Engineer: Which surface does the binder cover on this target, a RelE/ParE family toxin from a type II toxin-antitoxin system of Bacteroidota? The binder is an antibody Fv, with each chain numbered sequentially.

Target: MDYIIEFADKAQFELFDGWSWYEMQQTGLGNRFEDEVYKKIEQVRKNPLFYMVVGKHRQANTEVFPYVIVFRIEKKRNVIWIASIFHTSRHPKRKNR

Starting design: VH: EVQLQESGPSLVKPSQTLSLTCSVTGDSSTTRKLNWIRKFPGNKLEYMGYIKLFGMTLYNPSLKSRISITRDTSKNQYYLQLNSVTTEDTATYYCARQDGSASMAYWGQGTTLTVSS VL: DVLMTQTPLSLPVSLGDQASISCRSSQSVVNSNGATFLEWYLQKPGQSPKLLIYKISERFSGVPDRFSGSGSGTDFTLKISRVEAEDLGVYYCFQRTPYSFTFGAGTKLELK

Backbone model:
Amino acid sequence: MDYIIEFADKAQFELFDGWSWYEMQQTGLGNRFEDEVYKKIEQVRKNPLFYMVVGKHRQANTEVFPYVIVFRIEKKRNVIWIASIFHTSRHPKRKNR
Amino acid sequence: EVQLQESGPSLVKPSQTLSLTCSVTGDSSTTRKLNWIRKFPGNKLEYMGYIKLFGMTLYNPSLKSRISITRDTSKNQYYLQLNSVTTEDTATYYCARQDGSASMAYWGQGTTLTVSS
Amino acid sequence: DVLMTQTPLSLPVSLGDQASISCRSSQSVVNSNGATFLEWYLQKPGQSPKLLIYKISERFSGVPDRFSGSGSGTDFTLKISRVEAEDLGVYYCFQRTPYSFTFGAGTKLELK
Repeated sequence: MDYIIEFADKAQFELFDGWSWYEMQQTGLGNRFEDEVYKKIEQVRKNPLFYMVVGKHRQANTEVFPYVIVFRIEKKRNVIWIASIFHTSRHPKRKNR
Repeated sequence: EVQLQESGPSLVKPSQTLSLTCSVTGDSSTTRKLNWIRKFPGNKLEYMGYIKLFGMTLYNPSLKSRISITRDTSKNQYYLQLNSVTTEDTATYYCARQDGSASMAYWGQGTTLTVSS
Repeated sequence: DVLMTQTPLSLPVSLGDQASISCRSSQSVVNSNGATFLEWYLQKPGQSPKLLIYKISERFSGVPDRFSGSGSGTDFTLKISRVEAEDLGVYYCFQRTPYSFTFGAGTKLELK
């Protein structure tokens, strides 16, 4: 059974900020960033236990862009909750929130 | 080439639920936003909301209690549901899809829906 | 919520005139990283809206170079250097931020 993906408001805003940053560097680059985030989220959905526990959550890195996806598994709801999507070098203090 | 087409009833009674379908053909990316927009009599446009990959949605706050946007990826179809309609919901409804940085680059032809008893 | 105010609401022109349409937001639409996503759309009679300009000043594919966009912060302008018959219709500005997606009320460009 595949998990349902849900996003915290914080994660949605962080995804938009990342998209807009890359789109300002070059048209189309923001879409590539989003595609890489979605690709990683799909990998997480298929095998969420593969990713190490860090604090109260698990973390998965995107492959091309330096972003971390912070998530948890809510087994009773069959949901993977995406708590945060942040750039490690821009906001190192926030990566475990 | 990406093409969008809205379909659904042209008349709905007050207090009922409006249900519309947007069918997408051609090159379509499910990772991009599919937006719903409506045009009122008098030419005012209102942004209603979007859906994108993993069912992530954003709704206009004025509609948030009544609106639902969903999709069926196997059919490449998107659905708009608006509950508890009134005559103020009479409008032409459009779906539109993102391309790159452009929020609504491809538009459907629109479908006019009248709310009347 | 961000209110977008367009002026004028009606703009009568002769063919060949320059036209200028203003759009003002009730608050800054500059995102936290400095980006502004301000767009202009045209709806001709009997047609769906069409994108003209995105990111304040970028012309969408196929849009003639007589259309130009400018502005910053809360004040934005669409200019048409020489109005042609195919340019007649209603022009809308549109802004998006993470929390708000709003259209202006529209400006009807019409023959005198």

Analyst: It covers a mostly helical face. The light chain lies along the target's Phe13 to Thr27, while the heavy chain mainly meets Asn31 to Glu42 and the strand residues Ile5 and Phe7. All structures and outcomes here are computed predictions, untested by experiment.

Engineer: Each variant is compared with the parent, the best design so far. Is light-chain Ala35Ser a better binder?

Analyst: Yes, it is predicted to be better, and becomes the parent. Alanine only rests against the target's Met24. Serine keeps that contact and adds a hydrogen bond to Ser20, so a small hydroxyl seems to suit this partly polar spot.

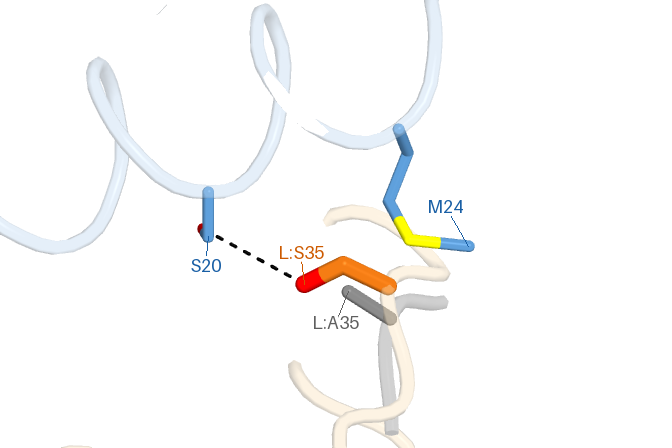
Light-chain Ala35Ser beside target Ser20 and Met24, with the old side chain gray, the new one orange and target residues blue. Each close-up shows one of several predicted models, with close polar atoms joined by dashes; the text goes by what most predictions agree on, which may be fewer bonds.

Engineer: Does light-chain Lys55Tyr help, hurt or do neither?

Analyst: It hurts predicted binding. Lysine hydrogen-bonds to the target's Thr27 and the backbone of Glu23. Tyrosine keeps only the contact with Met24, probably because its rigid ring cannot place a donor where the flexible amine sits.

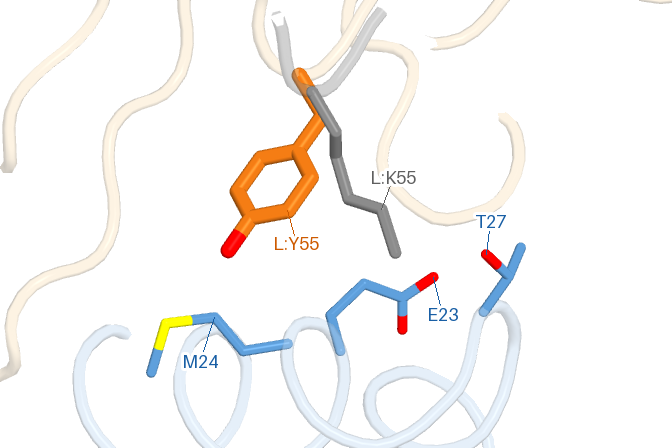
Light-chain Lys55Tyr with target Glu23, Met24 and Thr27.

Engineer: With heavy-chain Ser101Asp and light-chain Arg96Lys, does the variant retain less affinity?

Analyst: Yes, less is predicted. Serine hydrogen-bonds to the target's Glu23, whereas aspartate brings a like charge close to it. Lysine lies against Trp19 as arginine does. Repulsion is the likelier cause, though the swaps are not separated.

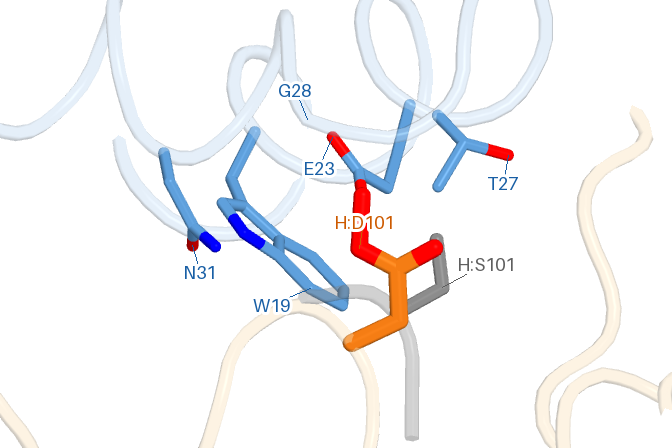
Heavy-chain Ser101Asp with target Trp19, Glu23, Thr27, Gly28 and Asn31.

Engineer: What do heavy-chain Leu53Ser and light-chain Glu58Asn do to binding?

Analyst: Predicted binding strengthens, and both carry forward. Serine touches the target's Tyr38 as leucine does, and position 58 has no steady contact either way. Heavy-chain Arg32 gains a salt bridge to Glu34. Removing a negative charge may suit this acidic face, but neither swap can be credited alone.

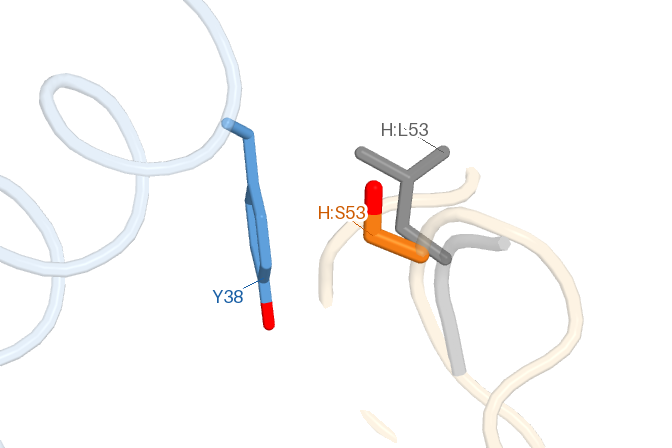
Heavy-chain Leu53Ser against target Tyr38.

Engineer: Is heavy-chain Ser101Gly with light-chain Pro98Gln beneficial?

Analyst: No, the pair is predicted to be severely detrimental. Glycine loses the hydrogen bond to the target's Glu23, and glutamine gives up proline's packing against Phe13 and Phe16. Several other contacts go too, despite new light-chain hydrogen bonds to Ser20. Either swap could be responsible.

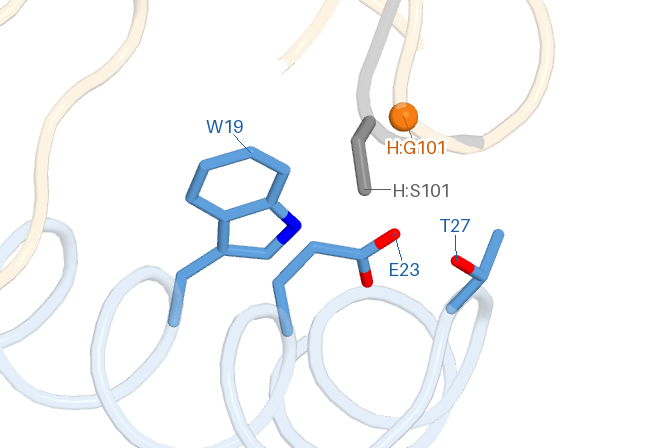
Heavy-chain Ser101Gly with target Trp19, Glu23 and Thr27.

Engineer: Do heavy-chain Thr31Ile and light-chain Tyr99Phe make a better binder?

Analyst: No, it is predicted to be on par, so the parent stays. Isoleucine loses threonine's contact with the target's Tyr38, while phenylalanine keeps Phe13 and adds Gln12. Losses and gains may cancel, and the tyrosine hydroxyl looks dispensable.

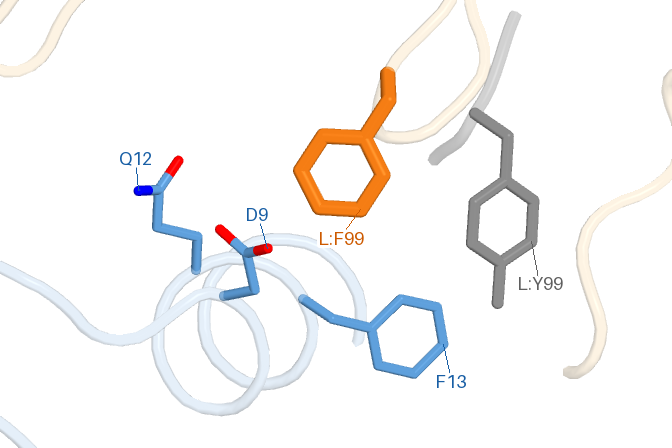
Light-chain Tyr99Phe with target Asp9, Gln12 and Phe13.

Engineer: How do you rate heavy-chain Ser101Gly alone?

Analyst: Neutral in the prediction, and it is not kept. Glycine's backbone takes over serine's hydrogen bond to the target's Glu23. That points to light-chain Pro98Gln, alone or in combination, as the source of the earlier large drop, presumably through lost packing on the two aromatic rings.

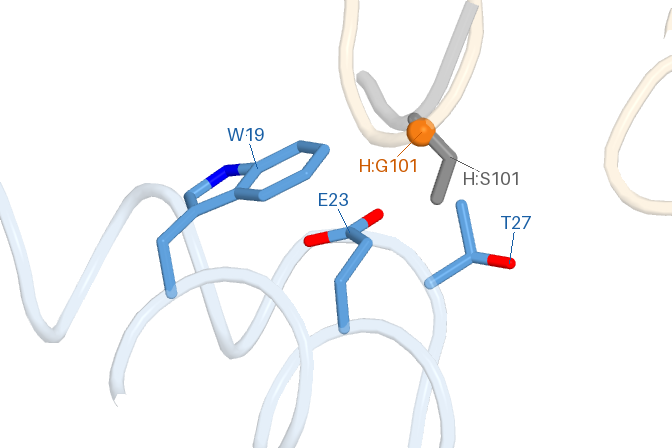
Heavy-chain Ser101Gly with target Trp19, Glu23 and Thr27.

Engineer: Is affinity lower with heavy-chain Arg32Lys and Ser53Thr plus light-chain Phe37Met?

Analyst: No, predicted affinity is about the same, and the parent stands. Threonine still meets the target's Tyr38, and methionine keeps phenylalanine's packing on Trp19 and Ser20. Lysine loses arginine's salt bridges to Glu34 and Asp35, surprisingly with no net cost. A new hydrogen bond from heavy-chain Lys52 to Tyr38 may compensate.

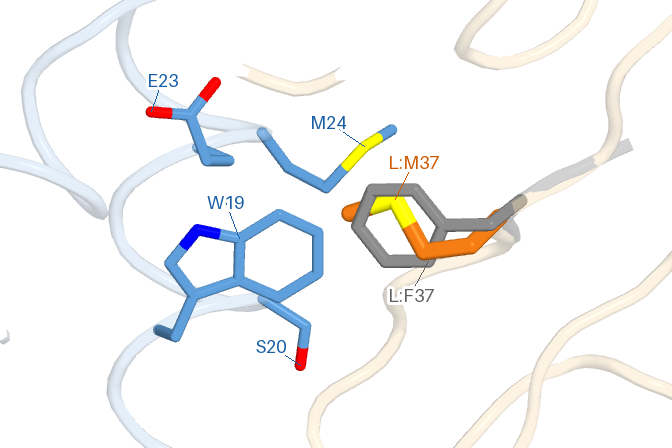
Light-chain Phe37Met with target Trp19, Ser20, Glu23 and Met24.

Engineer: What follows from heavy-chain Arg32Val and Gln98Lys?

Analyst: Binding is predicted to weaken. Valine cannot form the salt bridges to the target's Glu34 and Asp35, while lysine preserves glutamine's hydrogen bond to Asn31. The previous variant tolerates losing those bridges, so losing the positive charge at 32, or adding one at 98, may be what matters.

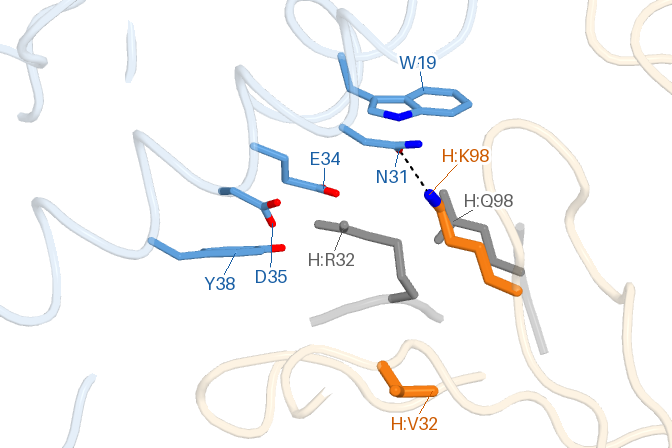
Heavy-chain Arg32Val and Gln98Lys with target Trp19, Asn31, Glu34, Asp35 and Tyr38.

Engineer: Does light-chain Phe37Arg benefit engagement of the target?

Analyst: No, it is predicted to be highly detrimental. Phenylalanine lies against the target's Trp19, Ser20 and Glu23. With arginine the complex has no reliable modelled arrangement, so there are no new contacts to read. Burying a long, charged side chain here may be too costly, even beside a glutamate.

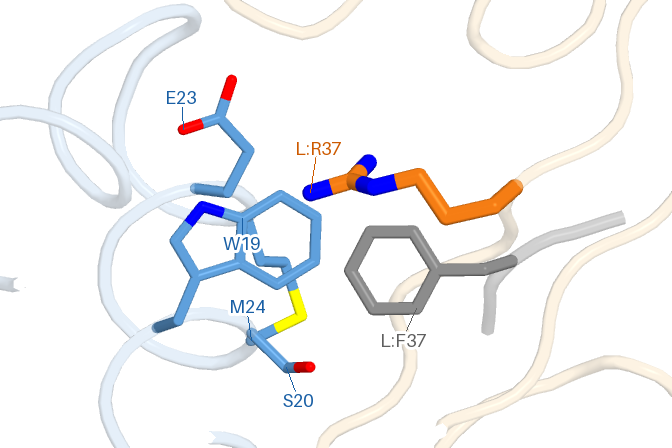
Light-chain Phe37Arg with target Trp19, Ser20, Glu23 and Met24.

Engineer: Is the variant with heavy-chain Phe54Gly and light-chain Phe37Leu a better binder?

Analyst: No, it is predicted to be far poorer. Phe54 fills a hydrophobic patch formed by the target's Ile5, Phe7, Tyr38 and Ile41, where glycine only grazes Ile5. Leucine still reaches Trp19 and adds Phe16. Emptying the patch probably does most of the damage, though that swap is not isolated.

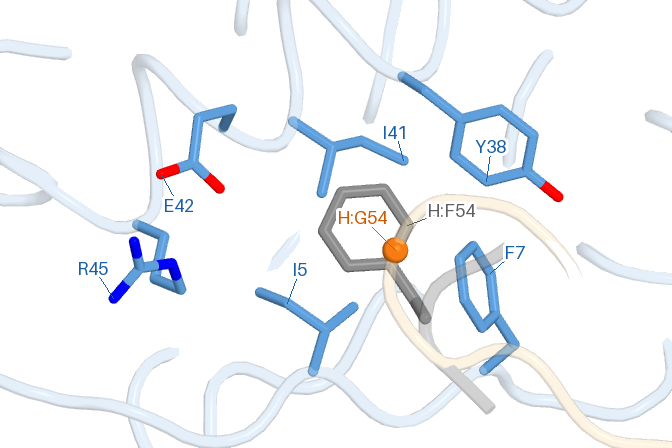
Heavy-chain Phe54Gly with target Ile5, Phe7, Tyr38, Ile41, Glu42 and Arg45.

Engineer: Do heavy-chain Gln98Leu and Gly100Thr help or hurt?

Analyst: They are neutral as modelled, and are left behind. Both positions lose their hydrogen bonds to the target's Asn31, and heavy-chain Ser101 loses its bond to Glu23. The contacts do not explain why this costs so little.

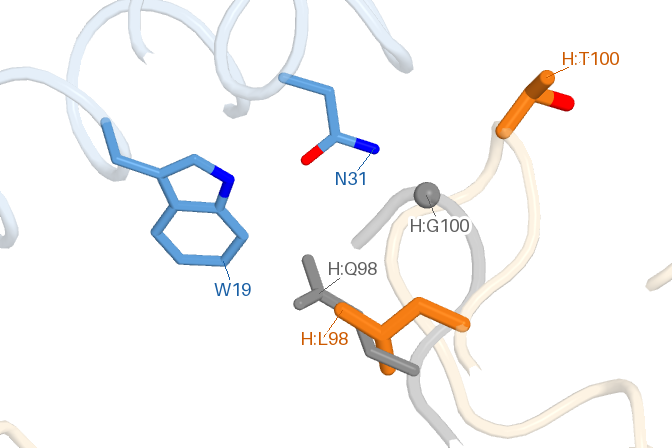
Heavy-chain Gln98Leu and Gly100Thr with target Trp19 and Asn31.

Engineer: Does the variant with heavy-chain Lys33Arg, Gly55Asp and Ala102Pro retain less affinity?

Analyst: No, it is predicted to hold more, and becomes the parent. None of the old residues has a steady contact. Proline now packs against the target's Trp19 and Glu23, arginine brushes Phe16, Trp19 and Glu34, and aspartate stays clear. Proline may also stiffen its loop, but the credit belongs to the set.

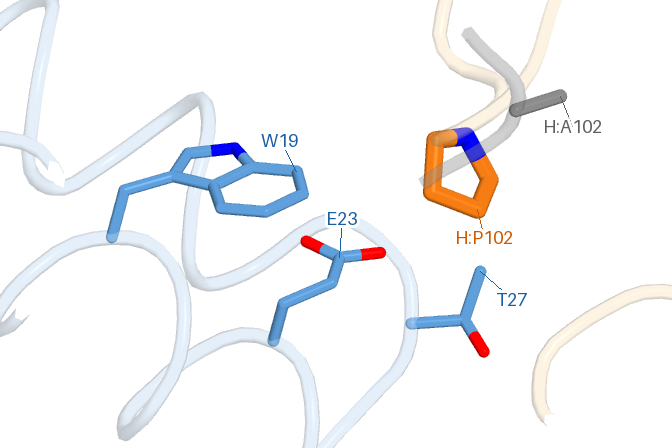
Heavy-chain Ala102Pro with target Trp19, Glu23 and Thr27.

Engineer: What effect do heavy-chain Thr31Ser and Ser101Gly have on this parent?

Analyst: Predicted binding becomes stronger, and both are kept. Serine 31 retains threonine's contact with the target's Tyr38 and adds a hydrogen bond to Asp35. Position 101, which only skims Asn31 in the parent, now bonds to it through glycine's backbone. Heavy-chain Arg33 also settles onto Trp19. Glycine is neutral earlier, so the gain may come from serine or from glycine's new proline neighbor.

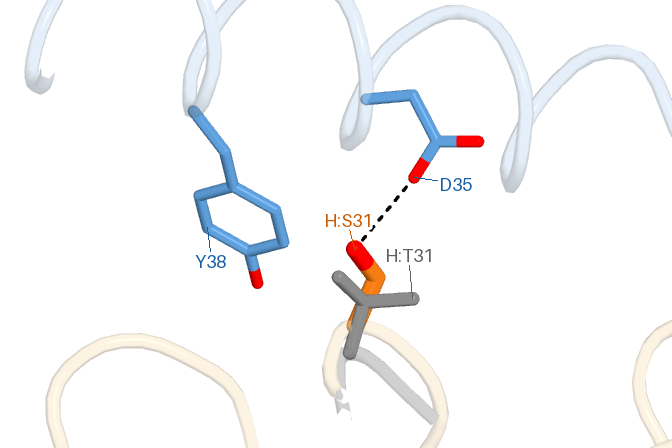
Heavy-chain Thr31Ser with target Asp35 and Tyr38.

Engineer: Are light-chain Ser32Asp and Phe37Thr beneficial?

Analyst: No, they are predicted to be inconsequential, so the parent stays. Aspartate loses serine's faint contacts with the target's Phe13 and Asp17. Threonine keeps only Trp19 of phenylalanine's partners, while light-chain Arg96 gains packing on Phe16. Position 37 apparently does not require a ring.

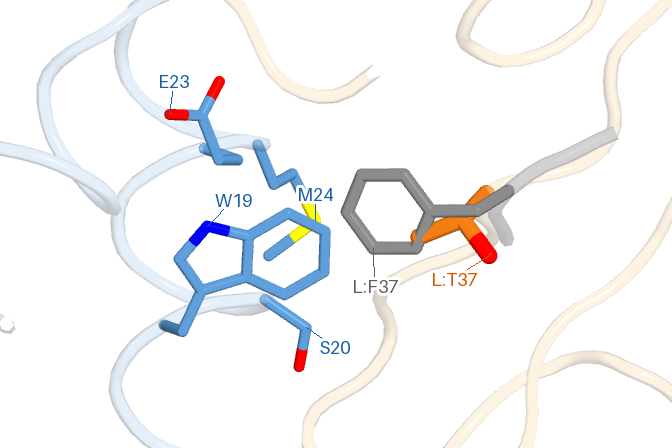
Light-chain Phe37Thr with target Trp19, Ser20, Glu23 and Met24.

Engineer: Do heavy-chain Gly101Ser and Pro102Thr with light-chain Arg96Trp give a better binder?

Analyst: No, a poorer one is predicted. Serine trades the bond to the target's Asn31 for one to Glu23, and threonine loses proline's packing on Trp19 and Glu23. Heavy-chain Ser31 also loses its bond to Asp35. Tryptophan packs on Phe16 and Trp19, which arginine only brushes, but this seems not to offset the losses.

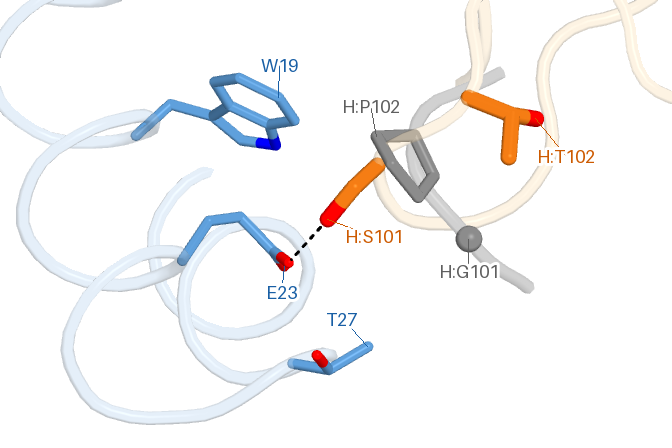
Heavy-chain Gly101Ser and Pro102Thr with target Trp19, Glu23 and Thr27, the old binder laid onto the new pose.

Engineer: Which design is best overall?

Analyst: The one carrying heavy-chain Thr31Ser, Lys33Arg, Leu53Ser, Gly55Asp, Ser101Gly and Ala102Pro with light-chain Ala35Ser and Glu58Asn. It is predicted to bind far better than the start, with a confidently modelled interface.

Final design: VH: EVQLQESGPSLVKPSQTLSLTCSVTGDSSTSRRLNWIRKFPGNKLEYMGYIKSFDMTLYNPSLKSRISITRDTSKNQYYLQLNSVTTEDTATYYCARQDGGPSMAYWGQGTTLTVSS VL: DVLMTQTPLSLPVSLGDQASISCRSSQSVVNSNGSTFLEWYLQKPGQSPKLLIYKISNRFSGVPDRFSGSGSGTDFTLKISRVEAEDLGVYYCFQRTPYSFTFGAGTKLELK

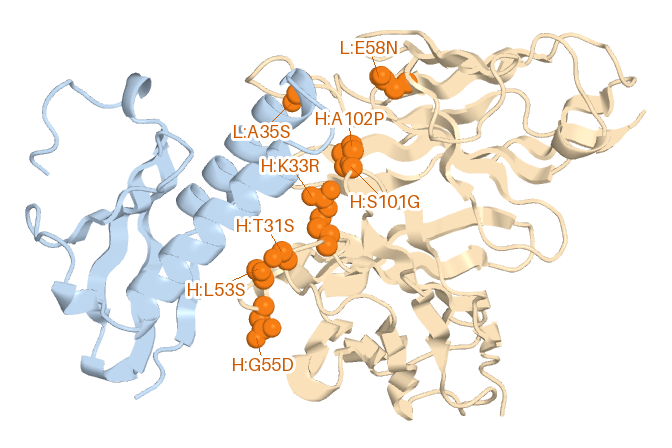
The final complex, with the target pale blue, the binder pale orange and side chains that differ from the start as orange spheres.

Engineer: What does this target want from a binder?

Analyst: The predictions favor nonpolar cover for its aromatic patches: heavy-chain Phe54 against the target's Ile5, Phe7, Tyr38 and Ile41, light-chain Pro98 against Phe13 and Phe16, and heavy-chain Pro102 against Trp19. Light-chain 37 tolerates uncharged side chains of different sizes.

Around those patches, they favor hydrogen-bond donors: light-chain Ser35 for the target's Ser20, light-chain Lys55 for Thr27 and the Glu23 backbone, heavy-chain Ser31 for Asp35, and the backbone of heavy-chain Gly101 for Asn31. Positive heavy-chain residues at 32 and 52 complement Glu34 and Asp35.

They disfavor arginine at light-chain 37 and tyrosine at light-chain 55. With less certainty, since these swaps come with others, they also argue against aspartate at heavy-chain 101, valine at heavy-chain 32, and stripping the nonpolar side chains from heavy-chain 54 or light-chain 98.